# A Minibinder Against a Haloacid Dehalogenase-like Hydrolase

A methionine stood out on one helix of the target, a haloacid dehalogenase-like hydrolase from Lachnospiraceae. Leucine and isoleucine side chains lay beside it, and a glutamate and an arginine followed a turn later. A nearby strand and its neighboring loops added a more polar surface. A 74-residue minibinder was mutated against this site, and each round was compared with the working design, the best obtained up to that point. Every structure and outcome described here was computed, and none was measured.

Target sequence: MQEKLKKIKVLFGDVDNTLLCLKMYNEAGKRIVGFEDANDWLKYNINNNAYIKCQAPRGVKNLIDDLHFNQGVKIYGLTECSNSFEYNSKYNRLRECYPGVFEHHGDLISTESRHKKVLIMKMIAERDGYNMDEIMFIDDSYTEIMEAFGAGILSMHTTEVMERFMK

Starting binder sequence: SSEDNLSSVEIQMLMLKARRILKKPGGASPEDREEARKLLDEYKRQKKKKGPDFNFFSNIFGDEDVEDVERQLR

Modelled complex:
């Protein structure tokens, strides 16, 4: 694993439940209604800014900080958003949780639901001249992980990131 | 309509194709430059049709990349 990580020049990370831990319970222990479906989540976020209380999972933050500050790896968020309010909510919280990492809006990439994340990563790889073995991808969807793996991208599920990089 | 509705990714692919043409080994022929010009023009047309939300979905290629392609076509 360490040999593979040394080759990495760019990392793409999902936001929801990867770069930011979504809360299912408020501080009083009451379940947040916005997790029943996508429309409930959007309504909850508009009314409450659901991301303001989200935290970086420790293992993910350890990986991101190490790659970025110690190895010079470029970090992108790669996320599906339904509207600009959701995008800005994610972006603003990422800046707070990962100081010095997400410095420009271009560092958070929004996708449409009908397009695979692997396609976006390939487009940026061509734009910036990355080889497939220089790309790392972290996400909590095994479908997205397996598609990126099939493209030669170092792909890791969020739970494996947590296990490997918790200190 | 569906023929007028390119996704943000499909619009970004127009820019990627134009860049590929202009970066050909040995340089771009006059015919290649014409094709790249047509792709850039369609990119601009589609971006304008999307309106304000395009920048939200279009953070792969930006204004600097358009300017670079325009310089290569001059």
């Amino acid at each position: 694993m360490q040999e593979k990580l040394k080759k990495i020049k760019v990392l793409f990370g999902d936001v929801d439940n990867t770069l930011l831990c979504l809360k299912m319970y408020n501080e009083a222990g009451k379940r947040i209604v916005g997790f029943e479906d996508a429309n409930d989540w959007l309504k909850y976020n508009i009314n409450n800014n659901a991301y303001i209380k989200c935290q970086a999972p420790r293992g993910v933050k350890n990986l991101i900080d190490d790659l970025h500050f110690n190895q010079g790896v470029k970090i992108y968020g790669l996320t599906e958003c339904s509207n600009s309010f959701e995008y800005n909510s994610k972006y603003n919280r990422l800046r707070e949780c990962y100081p010095g990492v997400f410095e420009h809006h271009g560092d958070l990439i929004s996708t449409e639901s009908r397009h695979k994340k692997v396609l976006i990563m390939k487009m940026i790889a061509e734009r910036d001249g990355y080889n497939m073995d220089e790309i790392m991808f972290i996400d909590d969807s095994y479908t997205e992980i397996m598609e990126a793996f099939g493209a030669g991208i170092l792909s890791m599920h969020t739970t494996e990131v947590m296990e490997r990089f918790m200190k | 309509s569906s023929e007028d509705n390119l996704s943000s990714v499909e619009i970004q692919m127009l820019m990627l194709k134009a860049r590929r043409i202009l970066k050909k080994p040995g340089g771009a022929s006059p015919e290649d430059r014409e094709e790249a010009r047509k792709l850039l023009d369609e990119y601009k047309r589609q971006k304008k049709k999307k309106g304000p939300d395009f920048n939200f979905f279009s953070n792969i290629f930006g204004d600097e990349d358009v300017e670079d392609v325009e310089r290569q076509l001059r």

## 1. Ile60 to Tyr

Mutating binder Ile60 to Tyr brought a large predicted loss. From a binder loop, the isoleucine had rested against the target's Ile120, Met123 and Ile124, while its backbone hydrogen-bonded to target Arg127. With tyrosine, the binder could no longer be placed reliably. A long, flat ring ending in a hydroxyl was probably a poor match for this aliphatic patch, and Ile60 stayed.

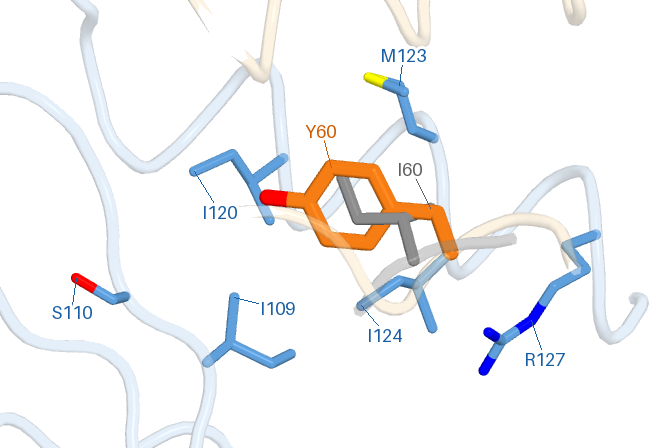
Binder Ile60 to Tyr, with the old side chain in gray, the new one in orange, and target residues including Ile120, Met123, Ile124 and Arg127 in blue. Each close-up shows one of several predicted models, with close polar atoms joined by dashes; only those that persist from model to model count as bonds in the text.

## 2. Phe61 to Val

With binder Phe61 changed to Val, the design scored far below the working design. The phenylalanine had lain against target Arg127, and the mutant gave no dependable arrangement of the complex. An aromatic face can cover an arginine's chain and guanidinium group, which the short valine presumably could not do. The mutation was dropped.

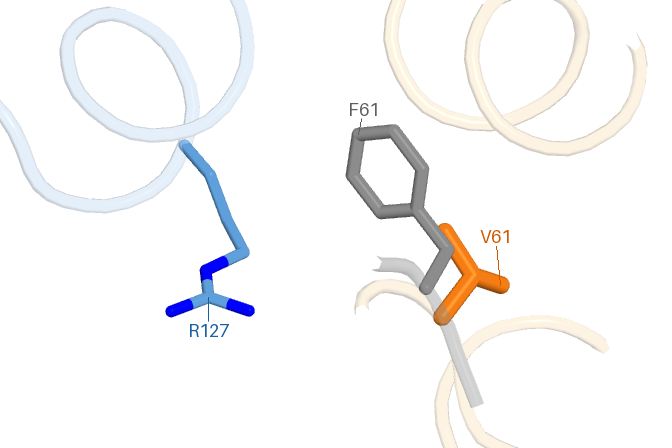
Binder Phe61 to Val, beside target Arg127.

## 3. Arg19 to His

Binder Arg19 to His came out behind in the prediction. Reaching from the first helix, the arginine had donated a hydrogen bond to the backbone of target Arg127. Histidine is shorter and mostly uncharged, so it may have failed to span that gap, although the mutant's position was too uncertain to tell. Arg19 was retained.

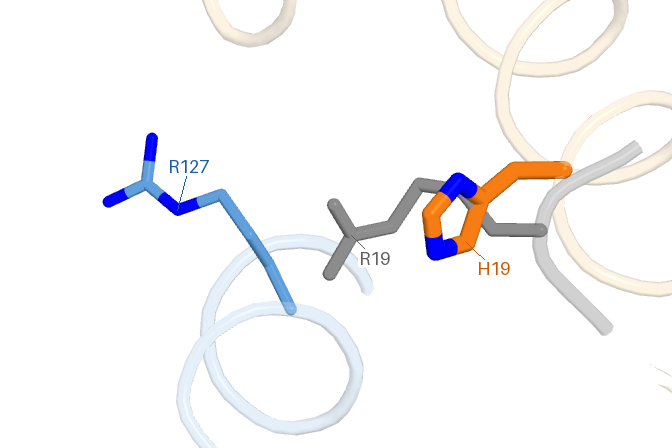
Binder Arg19 to His, shown with target Arg127.

## 4. Phe57 to Gln

Replacing binder Phe57 with Gln produced a predicted gain. The loop phenylalanine had touched the target's Ser110, Thr111 and Glu112, whereas glutamine kept only the contact with Glu112. These neighbors were all polar, so an amide plausibly suited them better than a hydrophobic ring, despite covering less surface. Gln57 entered the working design.

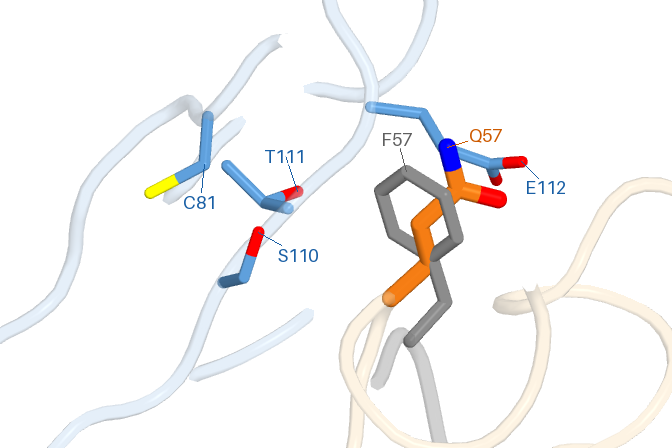
Binder Phe57 to Gln, with target Cys81, Ser110, Thr111 and Glu112.

## 5. Ser8 to Ala

The mutation of binder Ser8 to Ala scored about level with the working design. In the first helix, the serine had leaned on target Glu112 and hydrogen-bonded to it through the backbone. Alanine gave up the packing but kept the bond, which suggested that the hydroxyl was dispensable. The working design remained as it was.

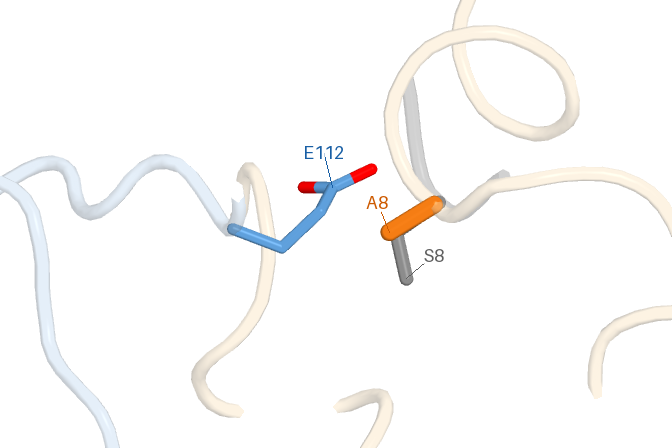
Binder Ser8 to Ala, next to target Glu112.

## 6. Ser8 to Ala, Phe56 to Tyr and Asp65 to His

Combining Ser8 to Ala, Phe56 to Tyr and Asp65 to His gave a binder that was superior by the score. Ala8 again preserved the backbone bond to target Glu112. In the loop, Tyr56 stayed against the target's Cys81, Asn83, Ser84 and Tyr87, but lacked the phenylalanine's contact with Ser82 and backbone bond to Ser110. In the third helix, Asp65 had made no lasting contact, whereas His65 settled against target Arg127.

Since Ala8 alone had been neutral, the benefit probably involved Tyr56, His65 or both, but their shares could not be separated. All three mutations were carried forward.

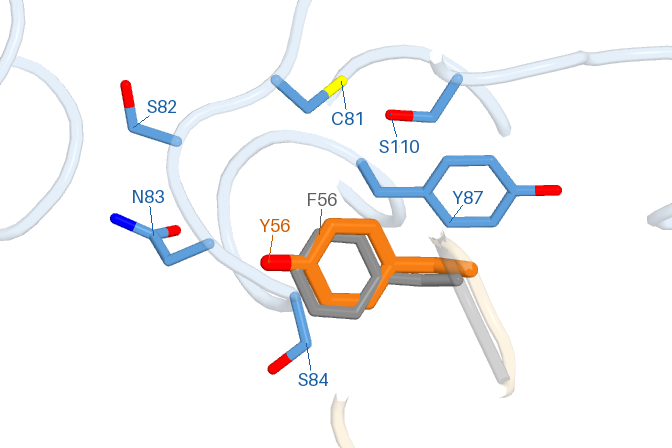
Binder Phe56 to Tyr, among target Cys81, Ser82, Asn83, Ser84, Tyr87 and Ser110.

## 7. Lys49 to Ala

Binder Lys49 to Ala led to a predicted loss. Neither side chain at this second-helix position held a contact with the target, yet the interface changed. Binder Asn59 lost its hydrogen bonds to target Tyr87 and to the backbone of Leu108 and Ser110. Binder Ser58 gained a bond to the Ser110 backbone, and binder Arg20 came against target Glu126. An indirect disturbance of the binding loop may have outweighed these additions. The lysine was kept.

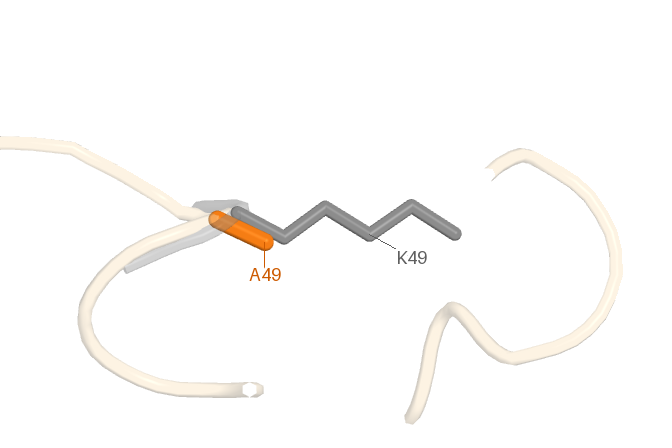
Binder Lys49 to Ala, with no target residue close enough to draw.

## 8. Ile21 to Leu

Changing binder Ile21 to Leu left the score essentially unchanged. Neither isomer engaged the target from this position in the first helix. Binder Arg20 again picked up packing against target Glu126, with no evident benefit, and the mutation was not adopted.

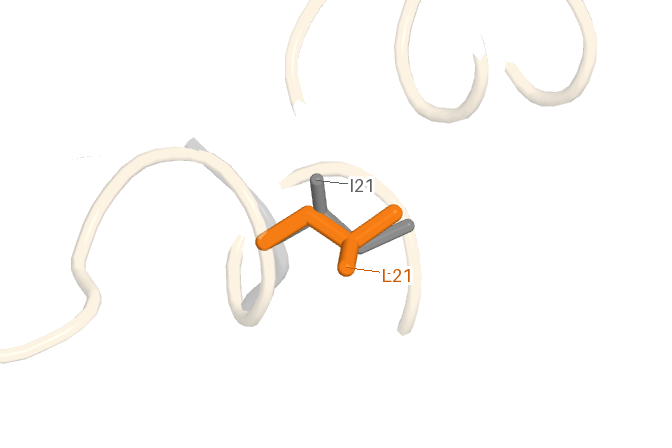
Binder Ile21 to Leu, with no target residue within drawing range.

## 9. Lys50 to Phe and Val69 to Ala

Together, binder Lys50 to Phe and Val69 to Ala came out ahead in the prediction. These positions, in the second and third helices, had no sustained target contact before or after. Elsewhere, binder Tyr56 gained a hydrogen bond to the backbone of target Ser84 and a main-chain bond with Ser110, while binder Arg20 met target Glu126. The pair may have helped seat the binding loop, though neither mutation was tested alone. Both joined the working design.

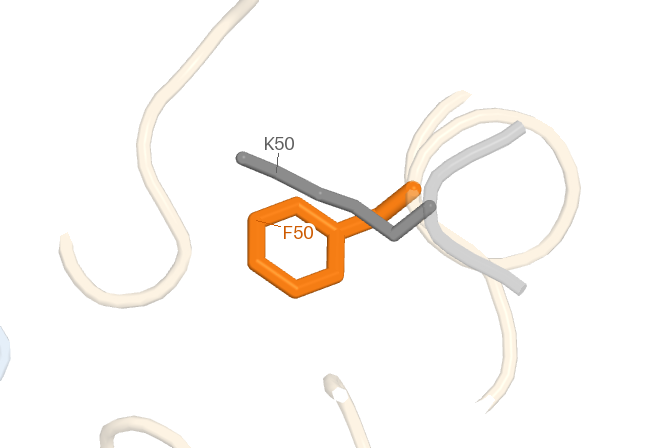
Binder Lys50 to Phe, with no target residue near enough to appear.

## 10. Tyr56 to Pro

Binder Tyr56 to Pro was far inferior by the score. The tyrosine had fitted against the target's Asn83, Ser84, Tyr87 and Ser110, with hydrogen bonds to the backbone of Ser84 and Ser110. Proline maintained none of this, and the binder shifted. Its Gln57 took up contacts with Tyr87 and Ser110, but Ser58 and Asn59 lost hydrogen bonds and Val9 left target Met123.

Both phenylalanine and tyrosine had served at this position. Proline lacks their aromatic surface and their backbone NH, and it restricts the loop, any of which could have mattered. Tyr56 remained.

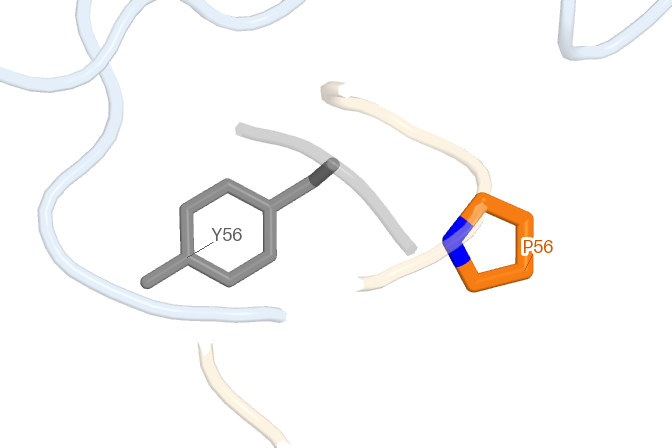
Binder Tyr56 to Pro, with the old binder laid onto the new pose and no target residue close enough to draw.

## 11. Ala8 to Val

A large predicted loss followed the mutation of binder Ala8 to Val. Alanine had sat against target Glu112 with a backbone hydrogen bond, but valine only grazed that residue. Binder Val9 also lost target Met123, and binder Tyr56 lost its bonds to Ser84 and Ser110. Because serine and alanine had both been accepted, the likely cause was a branched side chain too bulky for this close approach. Ala8 was preserved.

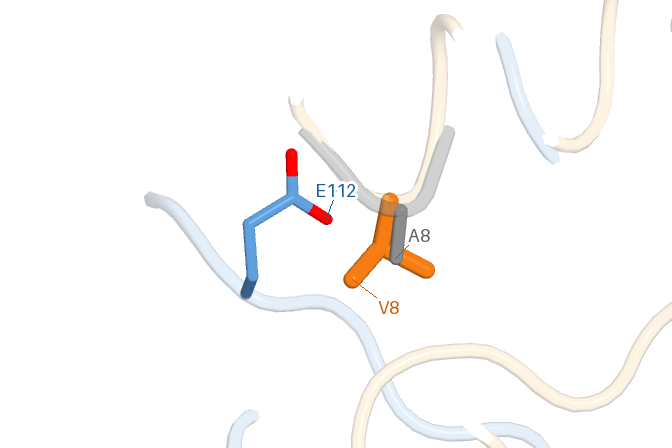
Binder Ala8 to Val, alongside target Glu112.

## 12. Met13 to Ile and Leu16 to Arg

The binder carrying Met13 to Ile and Leu16 to Arg scored below the working design. Both first-helix positions still touched target Met123, and Arg16 turned the leucine's packing against target Glu126 into a salt bridge. Binder Ser7 gained hydrogen bonds to target Glu112 and His115. However, binder Ala8 lost its packing on Glu112, and Val9 traded the target's Leu119 and Met123 for His115.

The new polar contacts may not have repaid the altered hydrophobic fit, but the loss could not be assigned to either mutation. Both were discarded.

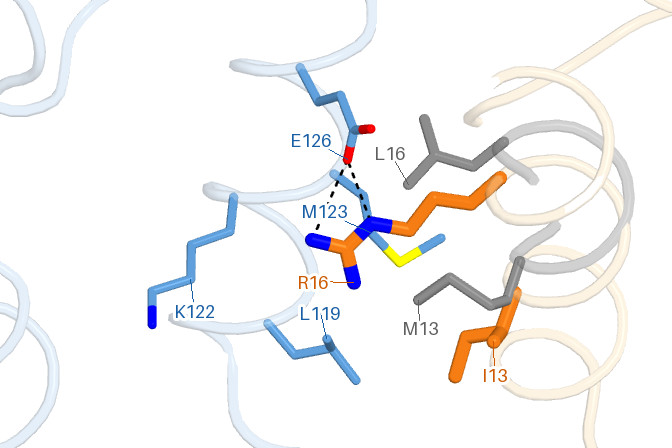
Binder Met13 to Ile and Leu16 to Arg, facing target Leu119, Lys122, Met123 and Glu126.

## 13. Ile60 to Leu

Binder Ile60 to Leu came out far behind in the prediction. Leucine kept the contacts with target Ile120 and Met123 and the backbone bond to Arg127, but no longer reached Ile124. Contacts along the binder's first helix also rearranged. Taken with the tyrosine result, this suggested that the patch selected for the shape of isoleucine, which branches closer to the backbone, and that hydrophobicity alone was insufficient. The working design kept Ile60.

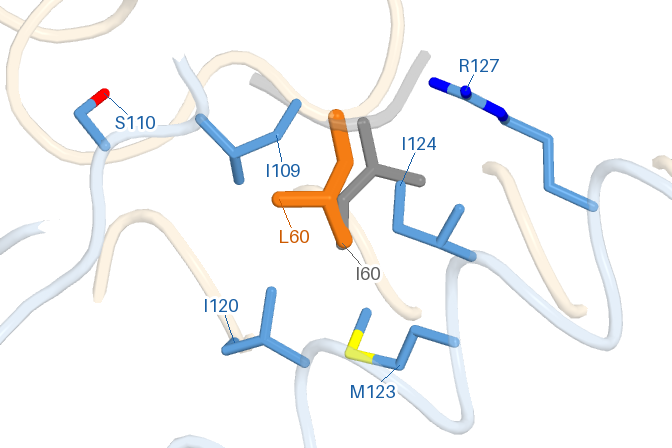
Binder Ile60 to Leu, with target residues including Ile120, Met123, Ile124 and Arg127.

## 14. Ala28 to Pro and Asp63 to Glu

Introducing Ala28 to Pro and Asp63 to Glu into the binder yielded a predicted gain. Neither the loop position 28 nor the third-helix position 63 had a persistent target contact in either form. Binder Ser7 gained a bond to target His115, and Val9 moved from the target's Leu119 to His115 and Ile120, while binder Ala8 and Arg20 lost packing. The same shifts had accompanied the loss in round 13, so the contacts did not explain this result. Proline may have stiffened its loop and glutamate may have favored its helix, but neither was isolated. Both were kept.

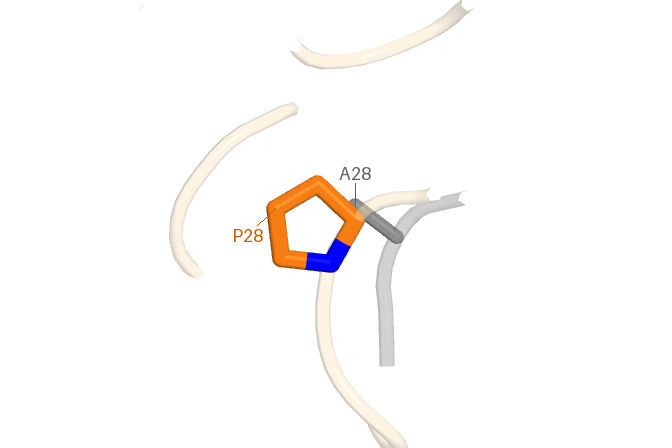
Binder Ala28 to Pro, with no target residue close enough to be shown.

## 15. Glu10 to Asp

With Glu10 mutated to Asp, the binder scored above the working design. The first-helix glutamate had simply rested against target His115, whereas aspartate hydrogen-bonded to it. The shorter chain apparently placed the carboxylate at a better distance from the imidazole. Around target Glu112, binder Ala8 lost its backbone bond, but Ser7 and Val9 gained packing and Gln57 formed a main-chain bond. Asp10 was adopted.

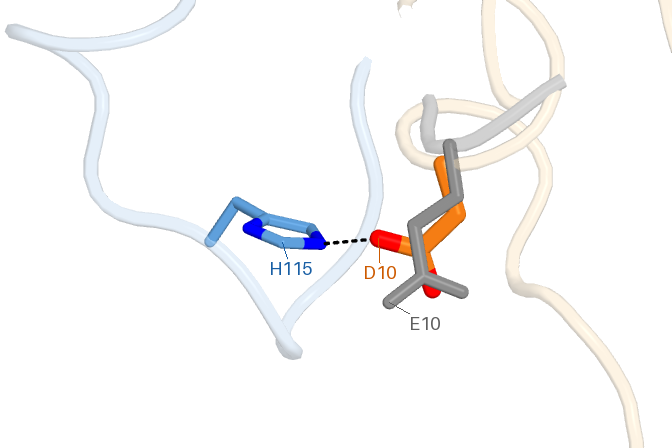
Binder Glu10 to Asp, beside target His115.

## What the target asked of a binder

The design from round 15 was the best overall. It scored far above the starting binder, and its interface was predicted with confidence.

Final binder sequence: SSEDNLSAVDIQMLMLKARRILKKPGGPSPEDREEARKLLDEYKRQKKKFGPDFNYQSNIFGEEHVEDAERQLR

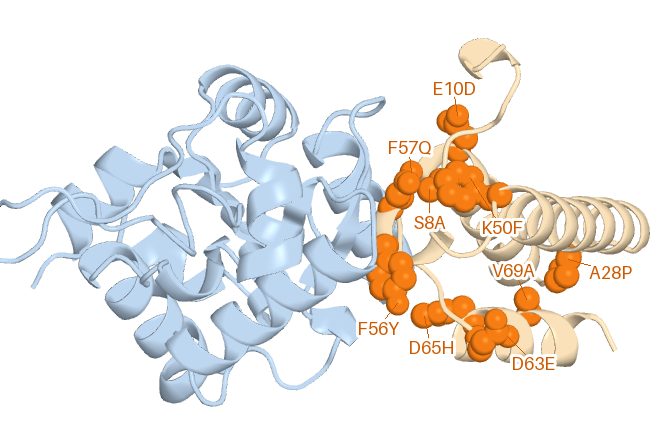
The whole final complex, with the target in pale blue, the binder in pale orange and the side chains that differ from the start as orange spheres.

The predictions favored an aliphatic cover for the target's Met123 and its neighboring isoleucines, supplied by binder Val9, Met13, Leu16 and especially Ile60. Beside target Arg127 they favored an aromatic ring at binder position 61, with His65 alongside. Arginine was preferred to histidine at binder position 19, although it made no lasting contact in the final model, where binder Arg20 formed a salt bridge with target Glu126.

On the polar side, the predictions favored an aromatic residue at binder position 56 against target Asn83, Ser84 and Tyr87, and glutamine at position 57, within a loop whose Ser58 and Asn59 hydrogen-bonded to the target's strand. They also favored a small residue at binder position 8 near target Glu112, and aspartate at position 10 for target His115.

The changes to avoid, by prediction, were tyrosine or leucine at binder position 60, valine at 8 or 61, proline at 56, and Ile13 together with Arg16. Alanine at 49 was also disfavored, a reminder that residues with no target contact could still alter the modelled interface.